The surface this binder covers belongs to a DUF3833 domain-containing protein from Neptuniibacter. It is a mostly greasy patch of strands and loops, with an exposed aromatic ring and several leucines, edged by arginines and lysines. A good partner has to satisfy both characters: nonpolar side chains for the middle and acidic ones for the basic rim.

Target sequence: MTKENFDLLTYFTGTKRAYGLFQDRFGTVRRRFTVDIVGSVQSGQLRLEESFLYDDGETDKRIWLINSQGGNRFIGRADDVIDHATGKVTGSTLHWQYRMNLKVGNRTIKVDFDDWMFMMPDQILINRAEIKKFGLLLGTVFISFSPIPTEDP

The starting binder is an 81-residue minibinder, and it is the first parent sequence.

Starting binder sequence: DDDDDDEDAEEEFIEILEEFLEDFLILKEINDDAEALEDVREEIAENLLKSAVKLFGGGIDDEVFELMRSFQRRLRRIINQ

Modelled complex:
Amino acid sequence: MTKENFDLLTYFTGTKRAYGLFQDRFGTVRRRFTVDIVGSVQSGQLRLEESFLYDDGETDKRIWLINSQGGNRFIGRADDVIDHATGKVTGSTLHWQYRMNLKVGNRTIKVDFDDWMFMMPDQILINRAEIKKFGLLLGTVFISFSPIPTEDP
Amino acid sequence: DDDDDDEDAEEEFIEILEEFLEDFLILKEINDDAEALEDVREEIAENLLKSAVKLFGGGIDDEVFELMRSFQRRLRRIINQ
Repeated sequence: MTKENFDLLTYFTGTKRAYGLFQDRFGTVRRRFTVDIVGSVQSGQLRLEESFLYDDGETDKRIWLINSQGGNRFIGRADDVIDHATGKVTGSTLHWQYRMNLKVGNRTIKVDFDDWMFMMPDQILINRAEIKKFGLLLGTVFISFSPIPTEDP
Repeated sequence: DDDDDDEDAEEEFIEILEEFLEDFLILKEINDDAEALEDVREEIAENLLKSAVKLFGGGIDDEVFELMRSFQRRLRRIINQ
């Protein structure tokens, strides 16, 4: 008897760390990265601040503003997202879809992200996203989110 | 005038072509695989035709068809470079 949908706003409230990689369509891992994530909820809106560190030393930041639309549905906005993202939670699964401006060198290309997230034991969230343009799969992003371990000083 | 409506549709179509070209050049840069790029070219051709039908309705004239053919030849040239 399934009791509750995954609670997106509650999960991301506080701090998380993510480890991810981008694998191109030929199976080659092109980038690895970590993300430090700080989330807070104010007036029913989740604000996620993502701080990226890539394996070549590049850094980046992204801020998501996410609102519930009722019925386990969500919309989100970020600077690199065209219009808005849409999300739907079904049990332990979140389906998150959007178009974004992807940087390639000093140019940008508009791509589609089809992003699936799965809640696992121990507050681990597994994320697999496909990135496509003109039907061409450009690659797949794999990300694992988890609570940040604490250490006594 | 009706001429103004036609000019707006043609301008929008040219902008679509320019965006597809820019995207295609980026895709070649990051994924220089002729077979994959040929598939992308075919997908672009399908999208261009759909866009032309939307913008011009059933009245796609010979000039627009020639523009589409010329564009496809340009993409094929890029693939082979």

Its first helix does most of the work. Binder F20 rests on target F134, L27 on L138, and I26 on V104, I109 and R107, while D23 forms a salt bridge with K133. N31, in the loop after that helix, touches F26, and V40 on the second helix reaches L136. Each mutant below is compared with the current parent sequence and replaces it only if it ranks better. The structures and the effects on binding are all computed; they are plausible, but nobody has measured them.

Problem: What does D61S do, in a loop far along the binder chain?

Solution: It ranks about the same, so the parent sequence stays. Neither the aspartate nor the serine has a steady contact with the target. Losing a charge here probably matters little because the position sits away from the interface.

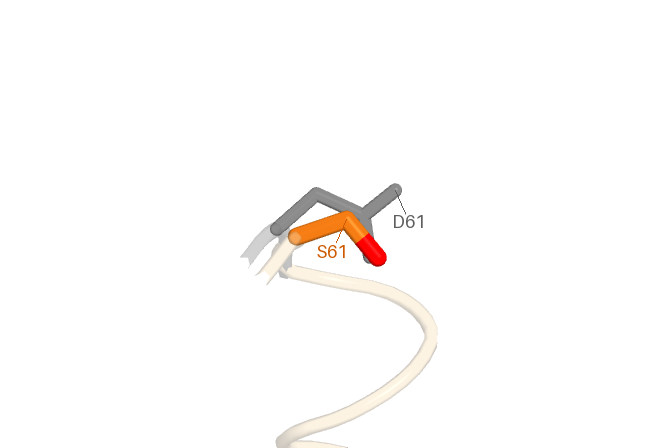
Close-up of D61S, with the old side chain gray and the new one orange; target residues are colored blue in these views, but none is close enough to be drawn here. The close-ups each come from a single predicted structure, whose polar contacts are dashed; some don't hold up in repeat predictions, and the text doesn't count them.

Problem: Can the first helix take an aromatic residue at its leucine, through L27Y?

Solution: This mutant ranks worse and is dropped. L27 rests on target L138, a match of two nonpolar side chains. With tyrosine, the model no longer settles on a reliable placement, so no new contact can be claimed. Tyrosine's extra bulk and its polar hydroxyl may both suit this spot poorly.

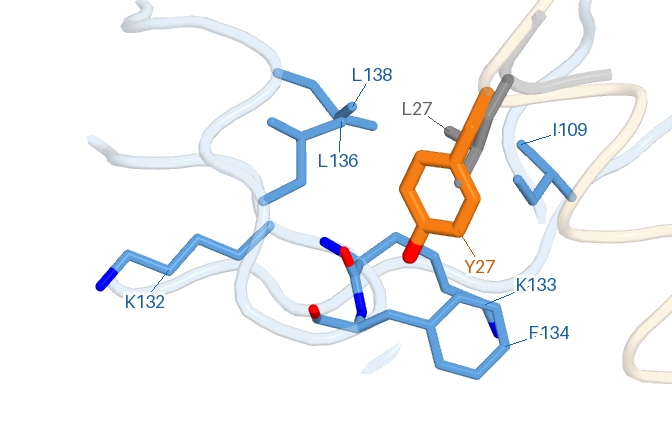
L27Y laid onto the parent's pose, near target K133, F134, L136 and L138.

Problem: What if the same leucine is trimmed instead, in the triple mutant E22R/L27V/E43G?

Solution: The three substitutions together rank about the same as the parent sequence, which is kept. V27 still covers L138 and also meets K133, perhaps because valine remains nonpolar. E22 and E43 lose only marginal contacts, with R107 and G135. The binder also shifts on the target, and N31 gains a hydrogen bond to R25 along with contacts to R25 and L136. Gains and losses may offset each other, but the individual effects can't be separated.

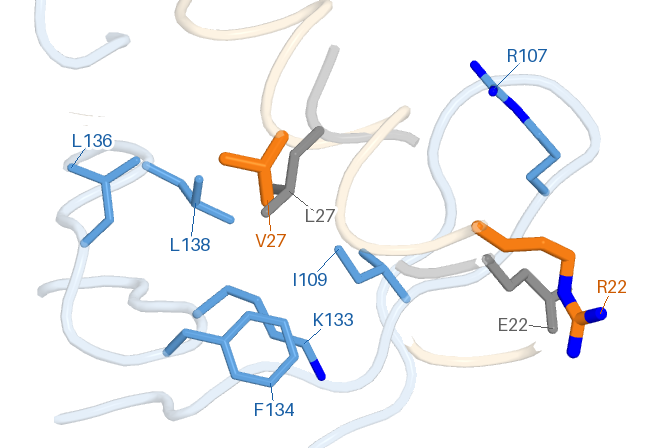
Close-up of L27V and E22R, with target R107, K133, F134 and L138 among the residues drawn.

Problem: Does one extra carbon matter in the loop between the helices, as in D33E?

Solution: There is no clear change in rank, and the parent sequence carries on. Neither acid holds a steady contact with the target in these models. V40 loses its contact with L136, yet the ranking hardly responds. The charge is the same in both versions, which may be why so little happens.

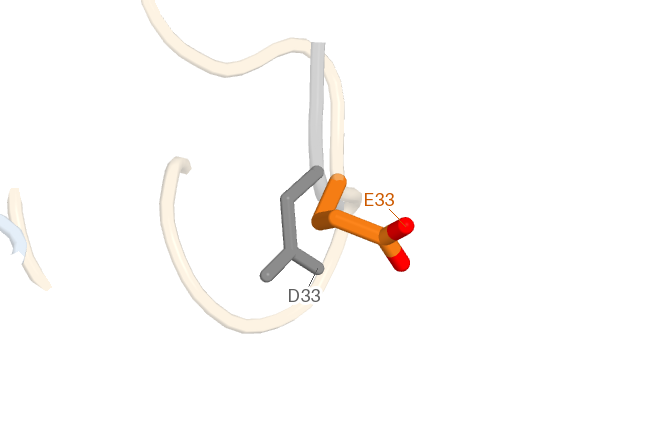
Close-up of D33E, with no target residue close enough to be drawn.

Problem: How does the binder respond to L27R/N31D/A36G, which touches both helices and the loop?

Solution: It ranks far worse, and the parent sequence stays. The parent's L27 contact with L138 and N31 contact with F26 can't be relied on any more, since the model finds no dependable pose; A36 had no steady contact to lose. A positive charge in place of a leucine, near target K133, is a plausible contributor, but the three substitutions were not separated.

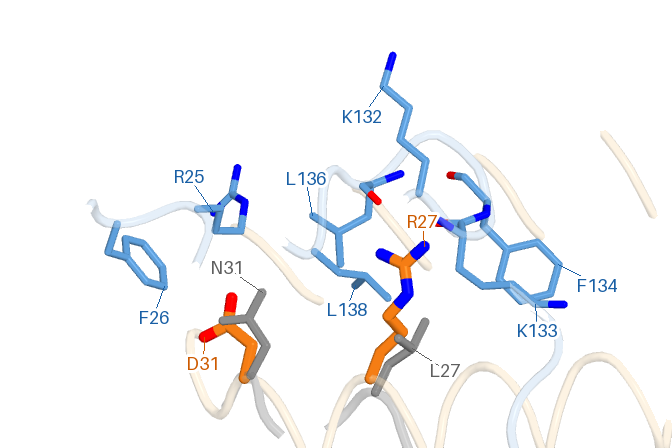
L27R and N31D laid onto the parent's pose, near target R25, F26, K133, F134 and L138.

Problem: Would a negative charge at the leucine position fare differently, in L27E alone?

Solution: L27E is computed to be unfavorable, so it is not carried forward. The leucine's contact with L138 again gives way to an uncertain placement. Although K133 is nearby, a charged side chain is probably a poor replacement for a nonpolar one against a leucine.

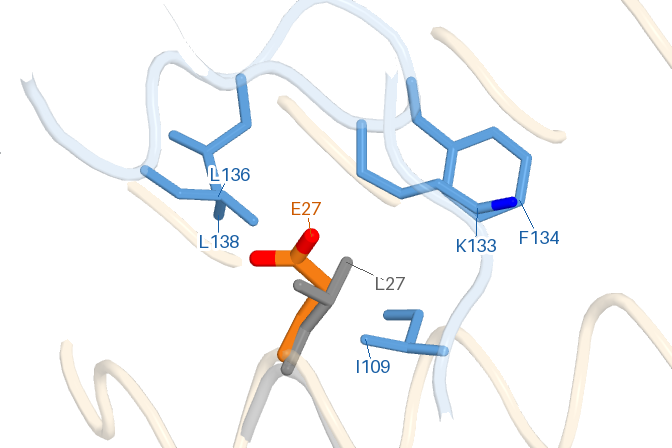
L27E laid onto the parent's pose, near target I109, K133, F134, L136 and L138.

Problem: What follows from changing three contact residues at once, with F20M/N31L/V40T?

Solution: The mutant ranks worse, leaving the parent sequence in place. F20 had covered F134, N31 had touched F26, and V40 had reached L136; none of these contacts is confidently replaced. Threonine is more polar than valine, which may hurt beside L136, but nothing here shows which substitution is responsible.

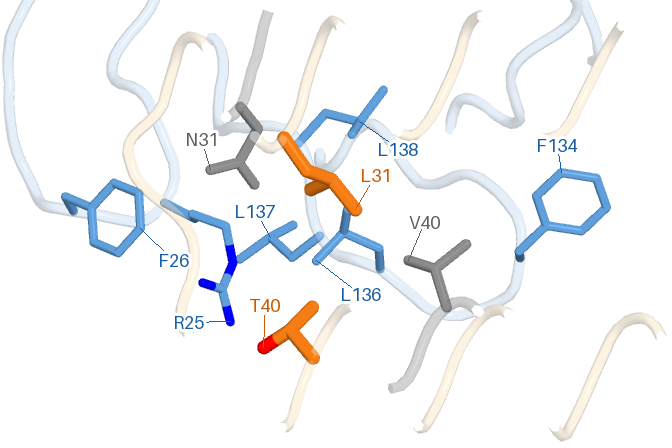
V40T and N31L laid onto the parent's pose, near target R25, F26, F134, L136, L137 and L138.

Problem: What does reversing a charge on the first helix do, in E19K?

Solution: This one ranks worse too, and the parent sequence remains. E19 has no steady contact in the parent, so a lost contact doesn't explain the result. The new lysine does lie near target K110, and repulsion between like charges is a reasonable inference, though the mutant's pose is itself unreliable.

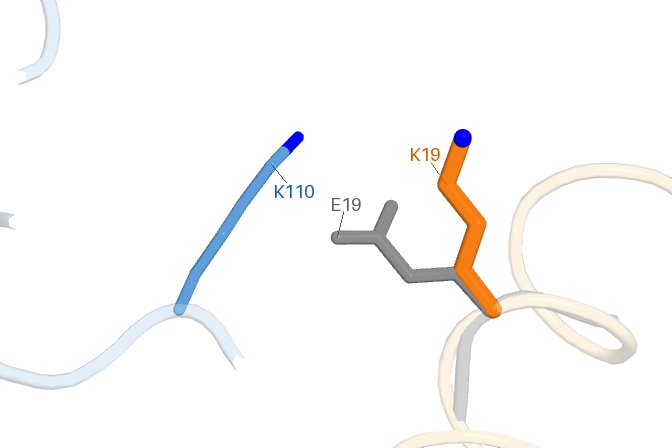
E19K laid onto the parent's pose, near target K110.

Problem: Can the same position hold an aromatic ring, in E19F/E22R/E43A?

Solution: Together these substitutions rank worse, and they are set aside. The parent's glutamates contribute only slight touches, E22 to R107 and E43 to G135, and the mutant has no trustworthy pose. Removing three negative charges beside a basic rim may be costly. E22R was also part of an earlier mutant that ranked level, so it is not an obvious culprit, but it isn't cleared either.

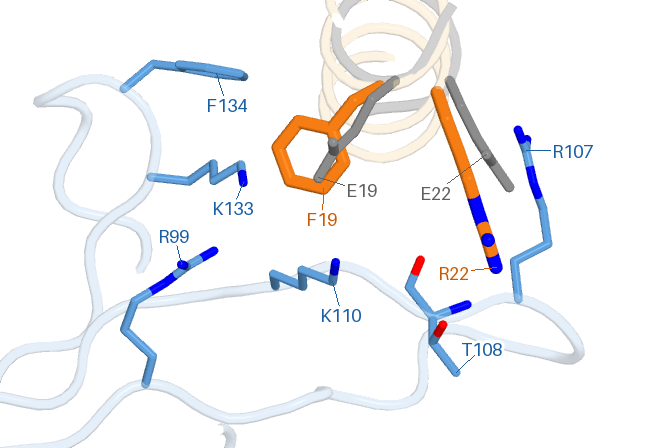
E19F and E22R laid onto the parent's pose, near target R107, K110, K133 and F134.

Problem: What happens when the second helix loses a little bulk, in V40A?

Solution: V40A ranks far better and becomes the new parent sequence. Valine had rested on L136, whereas alanine only grazes F134. Elsewhere, L27 and A36 both gain contact with L136. The smaller side chain may let its neighbors come closer, and since this is a single substitution, the predicted gain belongs to it alone.

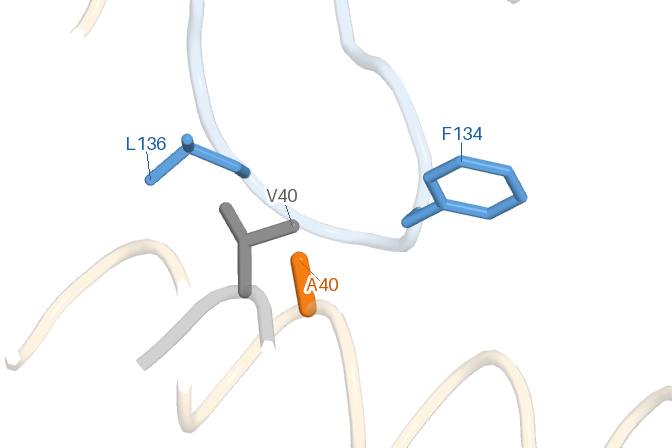
Close-up of V40A beside target F134 and L136.

Problem: What does a large ring on the second helix do, in A36F/D39A/E43N?

Solution: The combination ranks better and is carried forward. F36 keeps the alanine's contact with L136 and adds R25. A39 now meets L136, where the aspartate had no steady contact. N43 still touches F134 and gains a hydrogen bond to its backbone. L27 moves from L136 toward I109, K133 and F134, while the salt bridge between D33 and R25 disappears. More nonpolar surface near L136 probably helps, but credit can't be divided among the three.

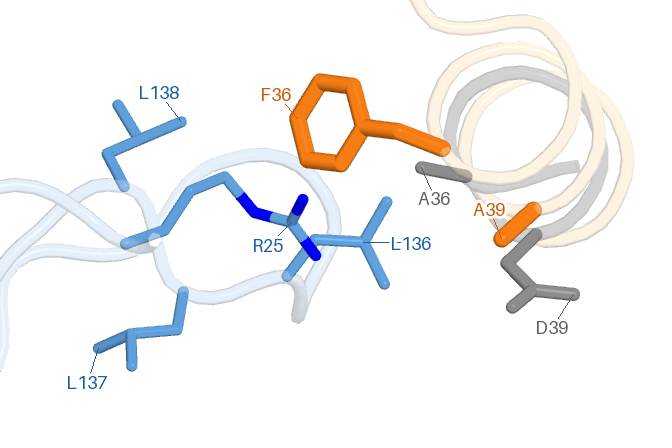
Close-up of A36F and D39A, with target R25, L136, L137 and L138.

Problem: Further along the second helix, what does N47L change?

Solution: It is computed to be favorable and joins the parent sequence. N47 had only brushed F134; L47 rests firmly on it. In exchange, L27 lets go of L138, N31 of F26, and N43 of its side-chain packing on F134. A nonpolar leucine is likely a better companion for an aromatic ring than a polar asparagine.

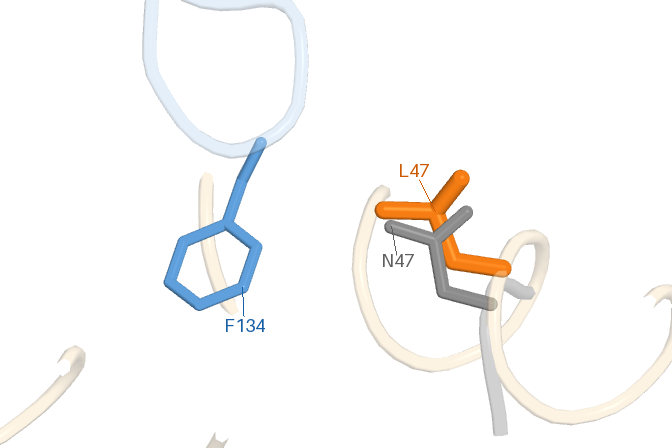
Close-up of N47L beside target F134.

Problem: Can tryptophans stand in for two acids while the new ring is removed, in E19W/D23W/F36N?

Solution: This mutant ranks far worse, so the parent sequence is unchanged. In that parent, E19 and D23 form salt bridges with K110 and K133, D23 also touches I109 and F134, and F36 covers R25, L136 and L138. The mutant has no reliable pose to replace any of this. Losing two acids opposite lysines is a likely cost, though the share of each substitution is unknown.

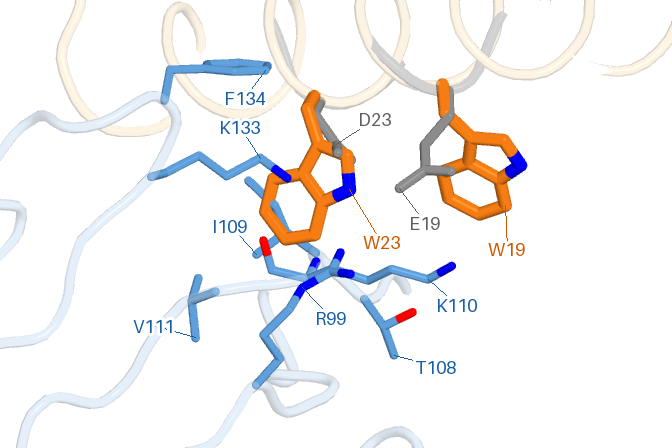
D23W and E19W laid onto the parent's pose, near target I109, K110, K133 and F134.

Problem: What comes of D8E/N31A/E42R, spread over both helices and the loop?

Solution: The trio ranks better and becomes the parent sequence. The contacts don't say why. Residues 8 and 42 have no steady contact before or after, and A31 merely grazes R25 where N31 had grazed R25 and F26. The predicted gain belongs to the set as a whole.

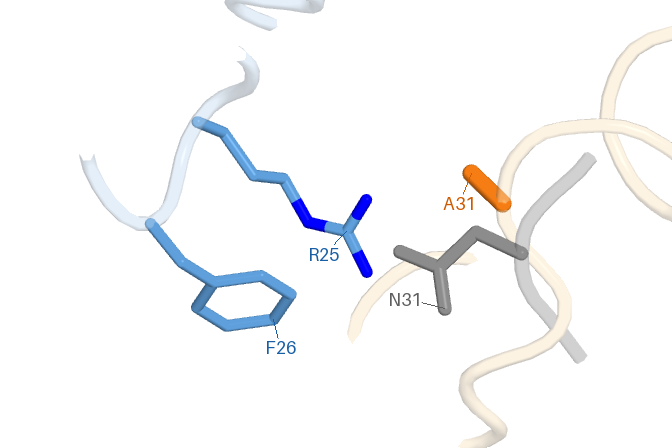
Close-up of N31A, near target R25 and F26.

Problem: How much do the acids and the ring tolerate, in E19S/F20I/D33E?

Solution: The mutant ranks level with the parent sequence, which stays. S19 touches K110 only lightly, where E19 had packed against it. I20 still covers F134, and E33 keeps the salt bridge to R25 while adding contact with F26. Isoleucine is nonpolar like phenylalanine, which may be enough at position 20.

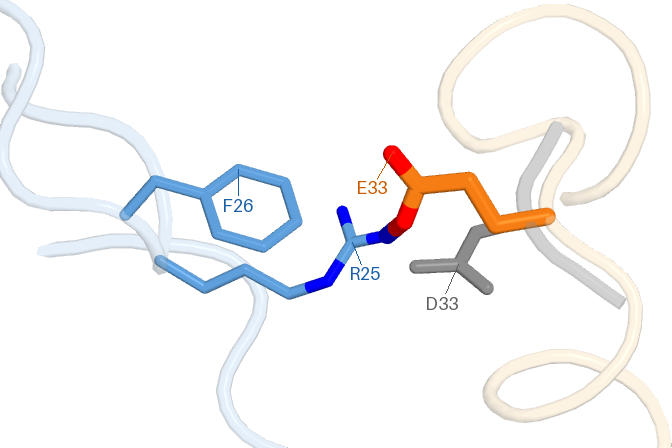
Close-up of D33E, near target R25 and F26.

Problem: Does shortening an acid on the first helix matter, in I14E/E29D/A39N?

Solution: Little changes in the ranking, and the parent sequence is retained. D29 preserves E29's salt bridge with R107, N39 still rests on L136 as A39 did, and position 14 has no steady contact either way. Keeping the negative charge opposite R107 probably helps explain the tolerance.

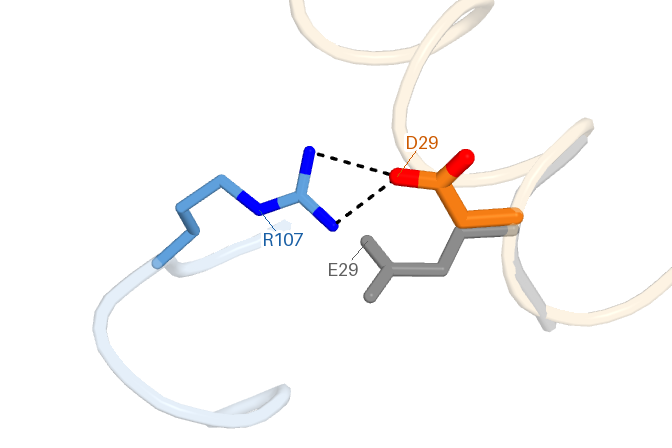
Close-up of E29D beside target R107.

Problem: Can position 39 even carry a positive charge, in A39R?

Solution: A39R also ranks about the same, and the parent sequence is not replaced. Both alanine and arginine touch L136. Arginine's long carbon chain may offer enough nonpolar surface to make up for its charge.

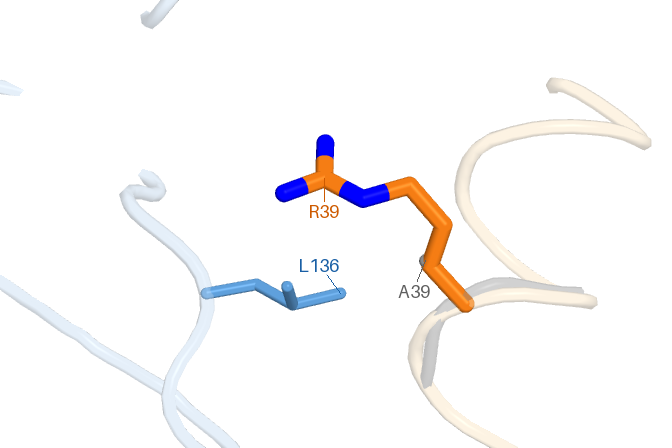
Close-up of A39R beside target L136.

The parent sequence left standing is the overall best, and it is predicted to rank far better than the starting binder. It differs by D8E, N31A, A36F, D39A, V40A, E42R, E43N and N47L.

Final binder sequence: DDDDDDEEAEEEFIEILEEFLEDFLILKEIADDAEFLEAARRNIAELLLKSAVKLFGGGIDDEVFELMRSFQRRLRRIINQ

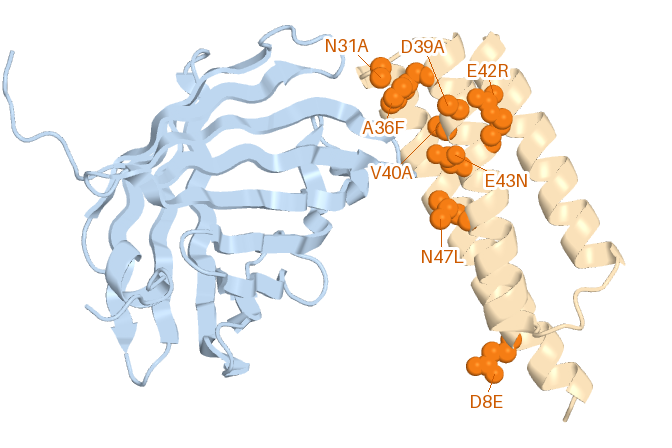
The whole final complex, with the target pale blue, the binder pale orange, and the side chains that differ from the start shown as orange spheres.

What the predictions favor for this target is a nonpolar core with acids around it. Target F134 is the hub, covered by binder F20, F24, L27, A40, I44 and L47, with N43 hydrogen bonding to its backbone. Position 27 wants a modest aliphatic side chain: valine was tolerated in a combination, while tyrosine and glutamate each ranked worse alone. Position 40 favors small alanine, and position 47 favors leucine over asparagine. F36 covers L136 and L138, although its benefit was only seen alongside other substitutions. Position 39 is forgiving.

I26 and I30 cover V104, with I26 also reaching I109; like F24 and I44, they were never varied, so their importance is inferred from contacts alone. Around the edge, D23 pairs with K133, E29 with R107 and D33 with R25, and aspartate or glutamate seems to serve at positions 29 and 33. At position 19, near K110, lysine is best avoided; serine was tolerated in a combination, and the aromatic replacements appeared only in combinations that ranked worse. The broad advice is to keep charge out of position 27, keep bulk off position 40, and keep acids facing the basic rim.